# Side-chain edits to a minibinder against a nucleoplasmin-like domain

The surface covered by the binder was a patch of strands and loops on a nucleoplasmin-like domain-containing protein from Enterobacterales. The strands presented tyrosines and a leucine among polar and charged side chains, while the loops were rich in aspartate and glutamate. The target sequence may represent a single domain of the protein.

Target sequence: MITPLGKYQEWTCCVIGEKLSVVRGLIYILDKPEIEHPQQLQLVFSNNEKSVNFKCGKDGSSLELTYIPLQENDLGEYGKEVIIDISHRPLFVHLLEKILIEVSLVFSSMENNYIGVKLVFEGCLSLMIVNIGDEINILDSFPISYEKDEGIKYYKL

The binder was a helical miniprotein of 66 residues.

Starting design: KERYNTQEMLEKLLEFYKEEKGKDPNKTLKEILIAFIEDMKGYEFSGNNLFAAFKEGVQIIEAEEQ

In silico complex, binder last:
């Protein structure tokens, strides 16, 4: 049995030292694509046969890691989910082909929970994937006031 | 800002479905989903969370109706 922390530790061991090659989002579309808040986010690293997907946990504050393949869904007039390659969006484009150096869990004291992950690539380039408001948020850094107000802490894996 | 998360909305949707089916067994899942949207107008939530709850709720309901 692998705990949620154990899944992140196991994944980290597989991807440290590998290069980021593709980023895909499972994107909700009703009127326009909700690209800023994917329903799931997939990271593909070189020389790794398994892709990981991140999604918001059912507790409403955690970020879950899963290996279940992305799957499109169509609810007609209530919208649909489509898989979109978002590798070249501003937050990712400078990370492509960069080596992953470090993974940290992101803890929020206000939520009393681990809300996501921080990835550090060669060249001191950072990417954070965090659950805020039960939606995926993708950032390079938190605003200083948010870190202070939420009691954000980082735990290197 | 406080708002309902996906799991809370899923629980409300499933409860609403059971109540509506109890009142009128002939209501379709589509009719119940539309009525649920009206029921939720007094609450704060995102379209992403609503869609996520609908996606999971439809799967659960359809599996039970086999």
């Amino acid at each position: 049995m692998i705990t949620p922390l154990g899944k992140y530790q196991e994944w980290t061991c597989c991807v440290i030292g590998e290069k980021l090659s593709v980023v895909r989002g499972l994107i909700y579309i009703l009127d326009k694509p909700e690209i800023e808040h994917p329903q799931q986010l997939q990271l593909v690293f070189s020389n790794n046969e398994k892709s990981v997907n991140f999604k918001c946990g059912k507790d409403g504050s955690s970020l879950e890691l899963t290996y279940i393949p992305l799957q499109e869904n169509d609810l007609g007039e209530y919208g649909k989910e489509v898989i979109i390659d978002i590798s070249h969006r501003p937050l990712f484009v400078h990370l492509l082909e960069k080596i992953l150096i470090e993974v940290s869990l992101v803890f929020s004291s206000m939520e009393n929970n681990y809300i996501g992950v921080k990835l550090v690539f060669e060249g001191c380039l950072s990417l954070m994937i965090v659950n805020i408001g039960d939606e995926i948020n993708i950032l390079d850094s938190f605003p200083i006031s948010y870190e202070k107000d939420e009691g954000i802490k980082y735990y290197k894996l | 800002k406080e708002r309902y998360n996906t799991q809370e909305m899923l629980e409300k949707l499933l409860e609403f479905y059971k109540e509506e089916k109890g009142k009128d067994p002939n209501k379709t899942l589509k009719e119940i989903l539309i009525a649920f949207i009206e029921d939720m107008k007094g609450y704060e939530f995102s379209g992403n969370n609503l869609f996520a709850a609908f996606k999971e709720g439809v799967q659960i309901i359809e599996a039970e109706e086999q």

All structures and binding effects described here were computed, and none was measured. Each variant carried one edit to the current lead, meaning the best design up to that point, and was judged against it.

## Variant 1: N5S

The binder with N5S was predicted to underperform the starting design, which remained the current lead. The edit replaced an amide with a shorter hydroxyl side chain in the binder loop just before helix 1. Neither design could be placed reliably on the target, so no particular contact could be blamed.

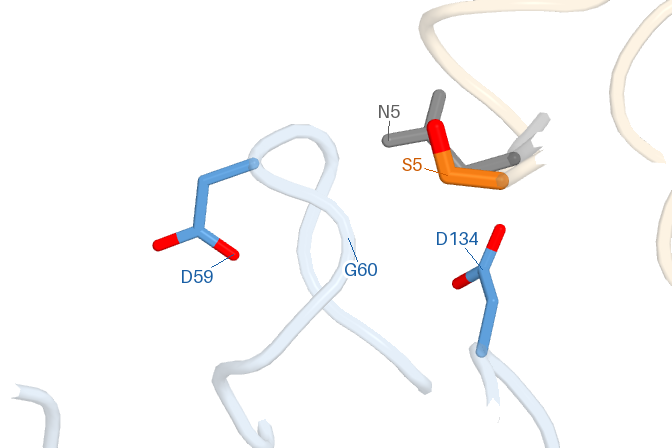
N5S is shown with the old side chain in gray, the new one in orange, and target residues D59, G60 and D134 in blue. Only one of the repeated predictions is pictured each time, with dashes for its possible hydrogen bonds; a bond that most other predictions lack is treated as absent in the text.

## Variant 2: I37L

Computationally, the binder carrying I37L bound comparably to the current lead, and the edit was not kept. In helix 2, the new leucine rested against target Y78, although the starting design offered no dependable pose for comparison. Isoleucine and leucine are hydrophobic isomers, and the result suggested that their different branching mattered little here.

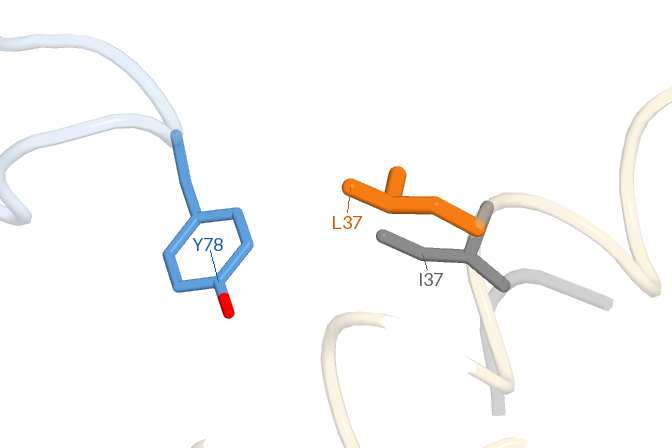
I37L is shown beside target Y78.

## Variant 3: N49F

The model suggested that N49F left affinity for the target lower than before, so the edit was dropped. It put a large aromatic ring in place of a small amide near the start of binder helix 3. The binding geometry was uncertain with either residue. One possible reason for the decline was that phenylalanine lacks the side-chain hydrogen bonding available to asparagine.

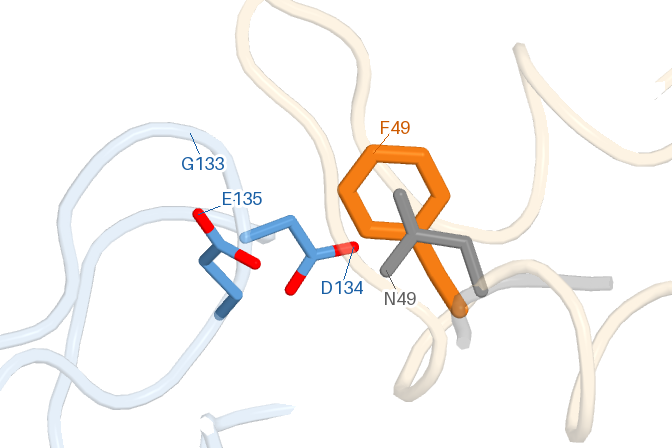
N49F is shown with target G133, D134 and E135.

## Variant 4: F51H

The binder with F51H fell short of the current lead in predicted binding, and F51 stayed. Histidine preserved a flat ring at this helix 3 position, but a smaller and more polar one. Neither complex was modelled with confidence, so a need for hydrophobic surface could be inferred only from the chemistry.

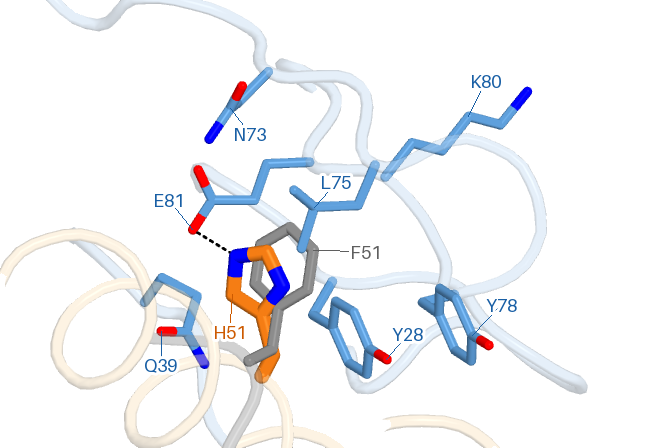
F51H is shown among target Y28, Q39, N73, L75, Y78, K80 and E81.

## Variant 5: F51N

In the calculations, the binder carrying F51N bound less favorably than the current lead and was set aside. Asparagine removed the ring from the same helix 3 position altogether, leaving a short polar group. Again there was no trustworthy pose to inspect, but the outcome agreed with the histidine result in favoring the larger, nonpolar phenylalanine.

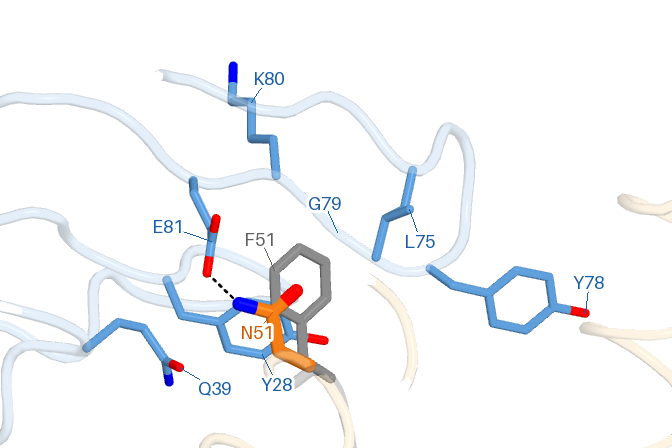
F51N is shown with target Y28, Q39, L75 and the stretch from Y78 to E81.

## Variant 6: L10M

Modelled affinity was lower after L10M, and the starting design remained the current lead. The edit exchanged a branched side chain in binder helix 1 for a longer, more flexible one that was still hydrophobic. With the binder's placement unresolved before and after, contacts could not explain the loss.

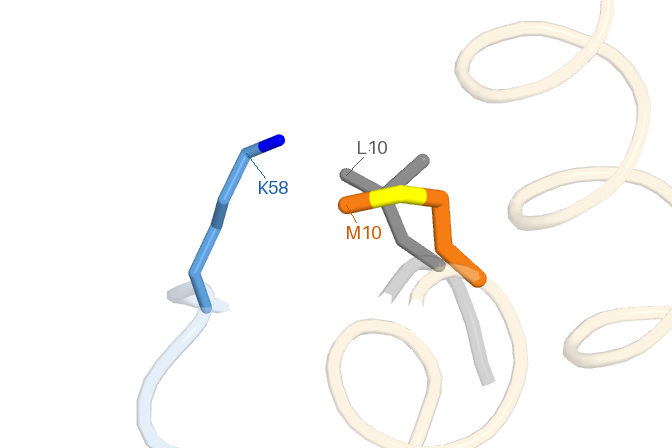
L10M is shown with target K58.

## Variant 7: N49Q

The binder with N49Q was predicted to outbind the current lead and took its place. Whereas the starting design had no well-defined position on the target, this variant did, with binder Q49 in helix 3 lying against target D134 and hydrogen bonding to it.

Glutamine carries the same amide as asparagine on a chain one methylene longer. The extra reach plausibly brought that amide within range of the target's acidic loop. This reading also fitted N49F, which had added size while removing the polar group.

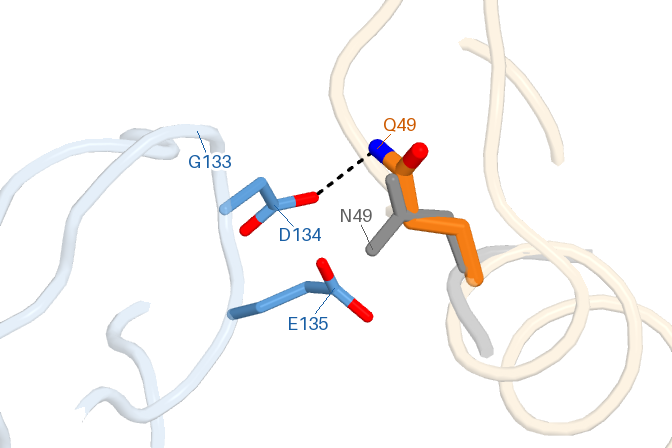
N49Q is shown with target G133, D134 and E135.

## Variant 8: F51D

Computationally, the binder carrying F51D bound far less favorably than the current lead, now the N49Q design, and was discarded. Before the edit, binder F51 extended from helix 3 onto target Y28, L75, G79, K80 and E81. Afterward, the binder could no longer be positioned reliably. Aspartate removed a broad nonpolar face and introduced a negative charge at a site bordered by target E81, and either change could have contributed.

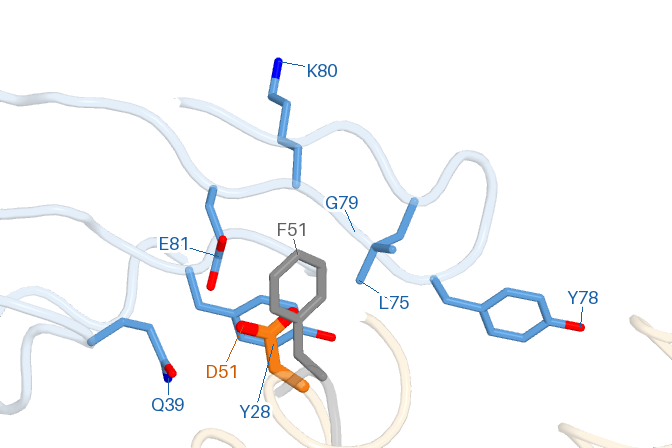
F51D is shown among target Y28, Q39, L75, Y78, G79, K80 and E81.

## Variant 9: T6H

The model suggested that T6H left affinity far lower than before, so T6 was retained. At the start of binder helix 1, this threonine had hydrogen bonded to target D134 through both backbone and side chain. The histidine variant had no dependable pose. A small hydroxyl side chain and the exposed backbone at a helix start can hold a carboxylate together, and the bulkier imidazole probably could not reproduce that arrangement.

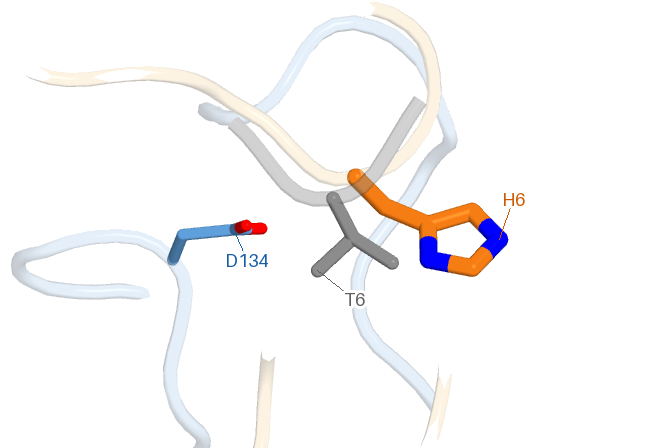
T6H is shown near target D134, with the variant laid onto the earlier design's pose.

## Variant 10: Q7S

The binder with Q7S was predicted to bind more weakly than the current lead and was not carried forward. Binder Q7, in helix 1, had only grazed target K58, yet with serine the placement of the whole binder became uncertain. Serine may have been too short to reach the lysine, or less supportive of the helix. So faint a contact did not explain the result on its own.

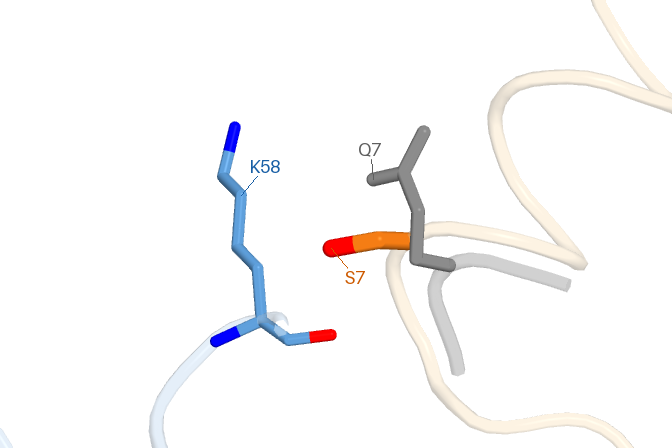
Q7S is shown with target K58.

## Variant 11: I34D

In the calculations, the binder carrying I34D bound far more favorably than the current lead, and I34D/N49Q became the basis for further edits. The isoleucine in helix 2 had made only glancing contact with target E77 and Y78. Aspartate formed a hydrogen bond to Y78, while also bringing its negative charge close to that of E77.

The likely gain lay in exchanging an underused hydrophobic group for a directional polar contact. Any repulsion from target E77 was apparently outweighed, so judging this edit by the neighboring charge alone would have been misleading.

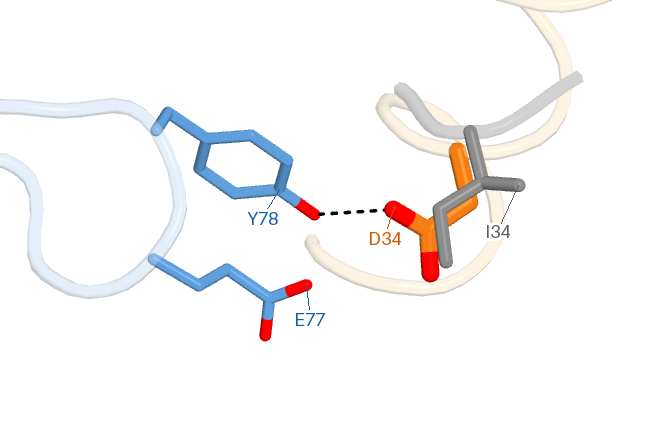
I34D is shown beside target E77 and Y78.

## Variant 12: F51D

Modelled affinity fell when F51D was made in the I34D/N49Q design, and the current lead stood. This time the variant had an interpretable pose. Binder D51 still touched target Y28 and E81 and gained a hydrogen bond to Q39, but it gave up the ring's contacts with L75, G79 and K80 and sat near the like charge of E81.

Nearby binder residues changed partners too. S46 lost its hydrogen bond to target E135, while N48 came to rest against E135 and lost both its contact with target Y28 and a hydrogen bond to Q39. The new interactions apparently did not repay these losses.

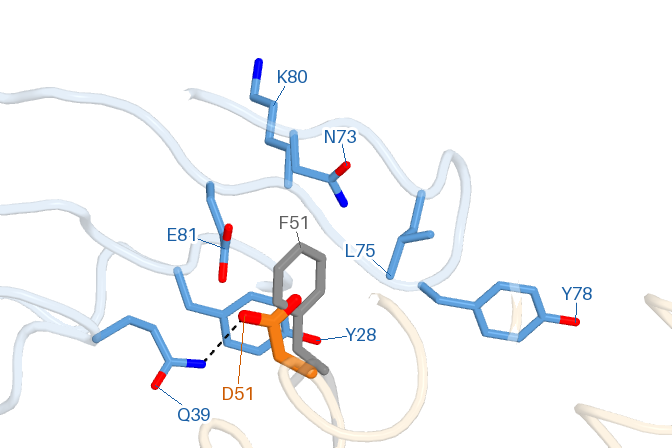
F51D is shown with target Y28, Q39, N73, L75, Y78, K80 and E81.

## Variant 13: L33I

The binder with L33I was predicted to underperform the current lead, so leucine stayed. Both side chains reached from helix 2 to target Y78, but elsewhere the variant lost the hydrogen bond between binder S46 and target E135. Isoleucine branches closer to the backbone and may have altered how the binder was seated. The same pair of residues had seemed interchangeable at binder position 37, although in a different background.

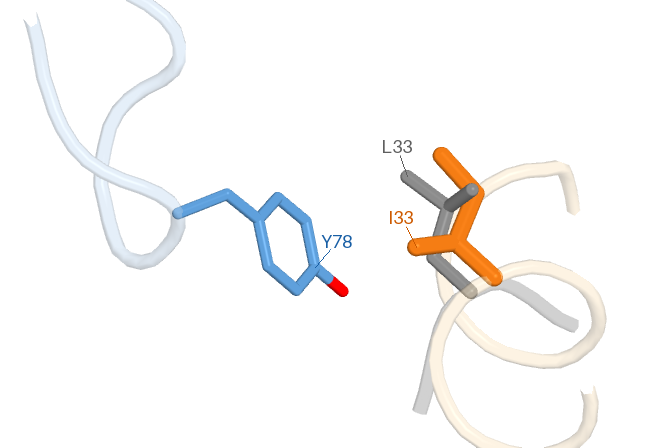
L33I is shown beside target Y78.

## Variant 14: Y4I

Computationally, the binder carrying Y4I bound more favorably than the current lead, and the edit was carried forward with I34D/N49Q. Position 4 lay in the binder's N-terminal loop, where neither tyrosine nor isoleucine made persistent contact with the target. Neighboring binder R3 even lost a hydrogen bond to the backbone of target G133. The contacts therefore did not explain the gain, and an effect on the loop's conformation remained only a possibility.

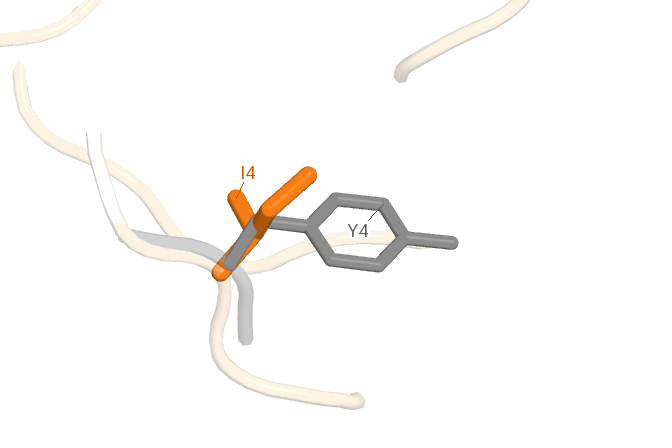
Y4I is shown with no target residue close enough to be drawn.

## Variant 15: Q7M

The model suggested that Q7M left affinity about where it was, and the edit was not adopted. In the current lead, Q7 in helix 1 lay against target K58, and methionine did the same. The contact thus seemed not to require an amide, perhaps because either long side chain could rest along the hydrocarbon part of the lysine.

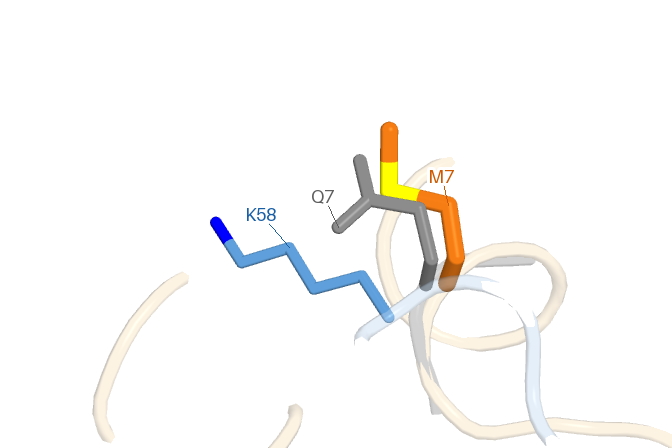
Q7M is shown beside target K58.

## Variant 16: Q7H

The binder with Q7H roughly matched the current lead in predicted binding, so glutamine again stayed. Histidine also maintained the contact with target K58. Together, the variants at binder position 7 suggested that sufficient reach mattered more than a specific functional group, with the caveat that the shorter serine had been tried in an earlier design.

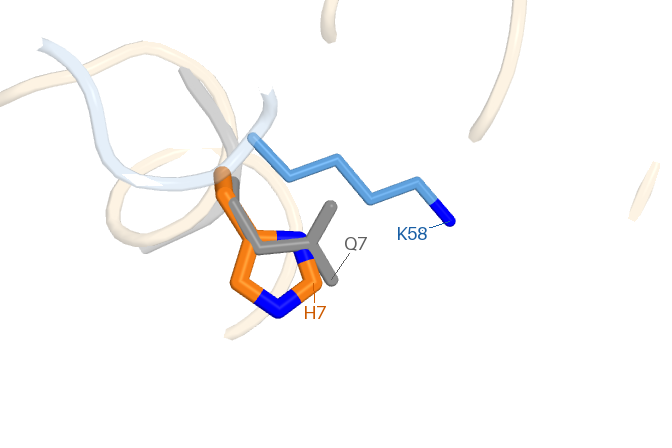
Q7H is shown beside target K58.

## Variant 17: F54I

In the calculations, the binder carrying F54I bound comparably to the current lead and did not replace it. Phenylalanine at this helix 3 position had leaned on target Y78, whereas isoleucine met target L75. Binder F51 also lost contact with target N73. One hydrophobic contact appeared to substitute for another, suggesting that position 54 did not need a ring.

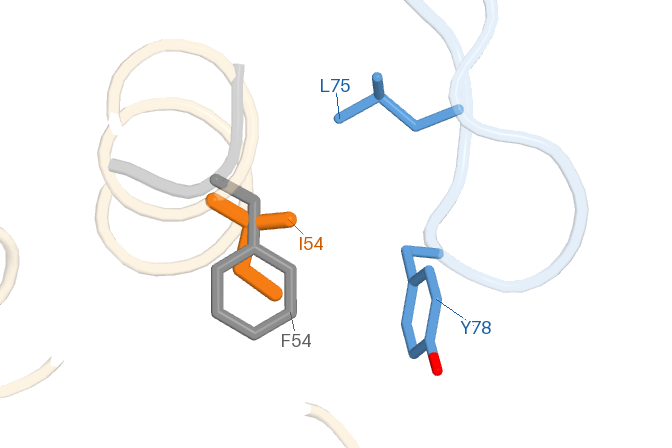
F54I is shown with target L75 and Y78.

## Variant 18: F51L

Modelled affinity was far lower after F51L, and the edit was rejected. Leucine still reached from helix 3 to target Y28, L75 and E81, but no longer touched N73, G79 or K80. Hydrophobicity alone thus appeared insufficient. Taken with the histidine, asparagine and aspartate variants, this suggested that the site favored a side chain that was at once broad, flat and nonpolar, able to spread across the target's strands.

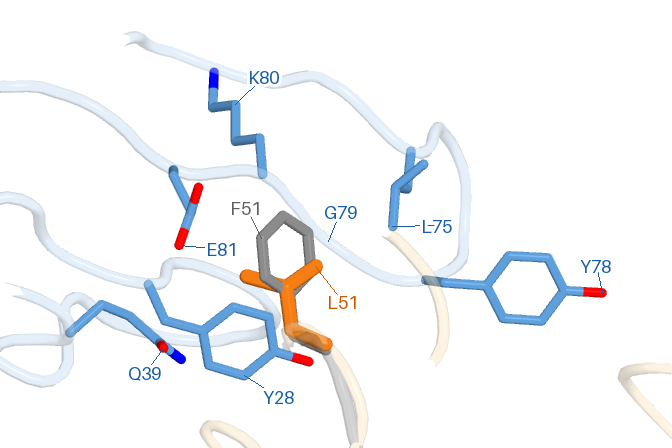
F51L is shown among target Y28, Q39, L75, Y78, G79, K80 and E81.

## Variant 19: K55R

The binder with K55R was predicted to bind about as well as the current lead, which kept its lysine. Both residues, in helix 3, lay against target N73 and E81 and formed a salt bridge with E81. Binder F51 lost its contact with target N73 without an evident net cost. Either long, positively charged side chain seemed able to serve here.

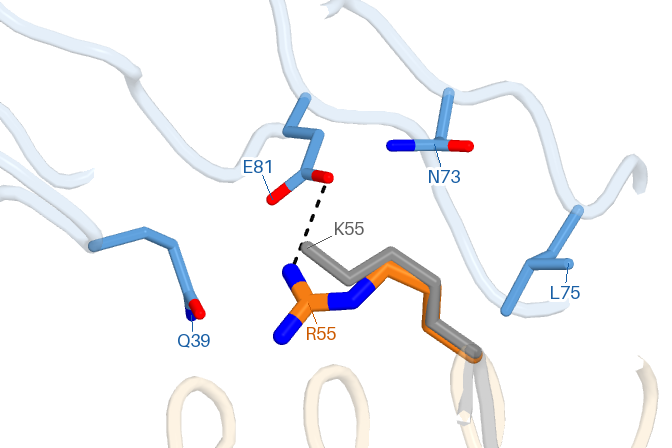
K55R is shown with target Q39, N73, L75 and E81.

## The final design: Y4I/I34D/N49Q

The best design overall carried Y4I/I34D/N49Q. Its predicted binding was far better than that of the starting design, and its interface was modelled with confidence.

Final sequence: KERINTQEMLEKLLEFYKEEKGKDPNKTLKEILDAFIEDMKGYEFSGNQLFAAFKEGVQIIEAEEQ

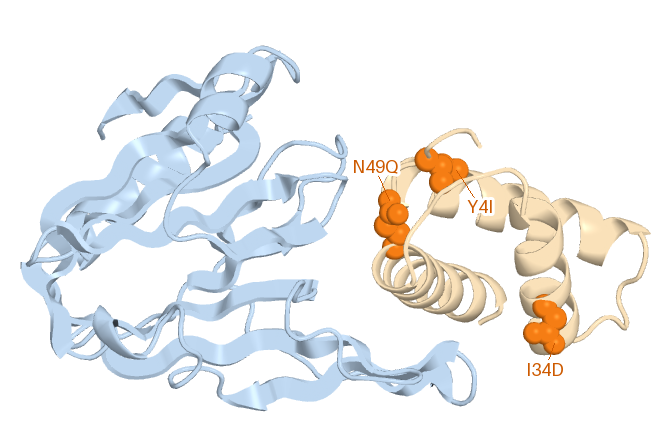
The whole final complex is shown with the target in pale blue, the binder in pale orange, and the side chains that differ from the start as orange spheres.

## What this target wanted from a binder

On the strand surface formed by target Y28, N73, L75, G79, K80 and E81, the predictions favored phenylalanine at binder position 51 over every alternative tried. Beside it, lysine or arginine at position 55 paired with target E81. Target Y78 was a second center of the interface, receiving hydrophobic contacts from binder L33, I37 and F54, a hydrogen bond from D34 and a backbone hydrogen bond from K30, which also formed a salt bridge with target E77. Leucine at position 37 and isoleucine at 54 were tolerated.

Around target D134 and E135, the predictions favored polar groups of suitable length: threonine at binder position 6 and glutamine at 49, both bonding to D134. Binder S46 and N48 hydrogen bonded to E135, and N48 also to target Q39 and the backbone of H37, although neither was varied. Glutamine, methionine or histidine served at binder position 7 against target K58. Isoleucine at 4, asparagine at 5 and leucine at 10 were preferred for reasons the contacts did not reveal.

The predictions argued against smaller or more polar replacements for binder F51, the bulky rings tried at positions 6 and 49, serine at 7, and isoleucine at 33 or 34.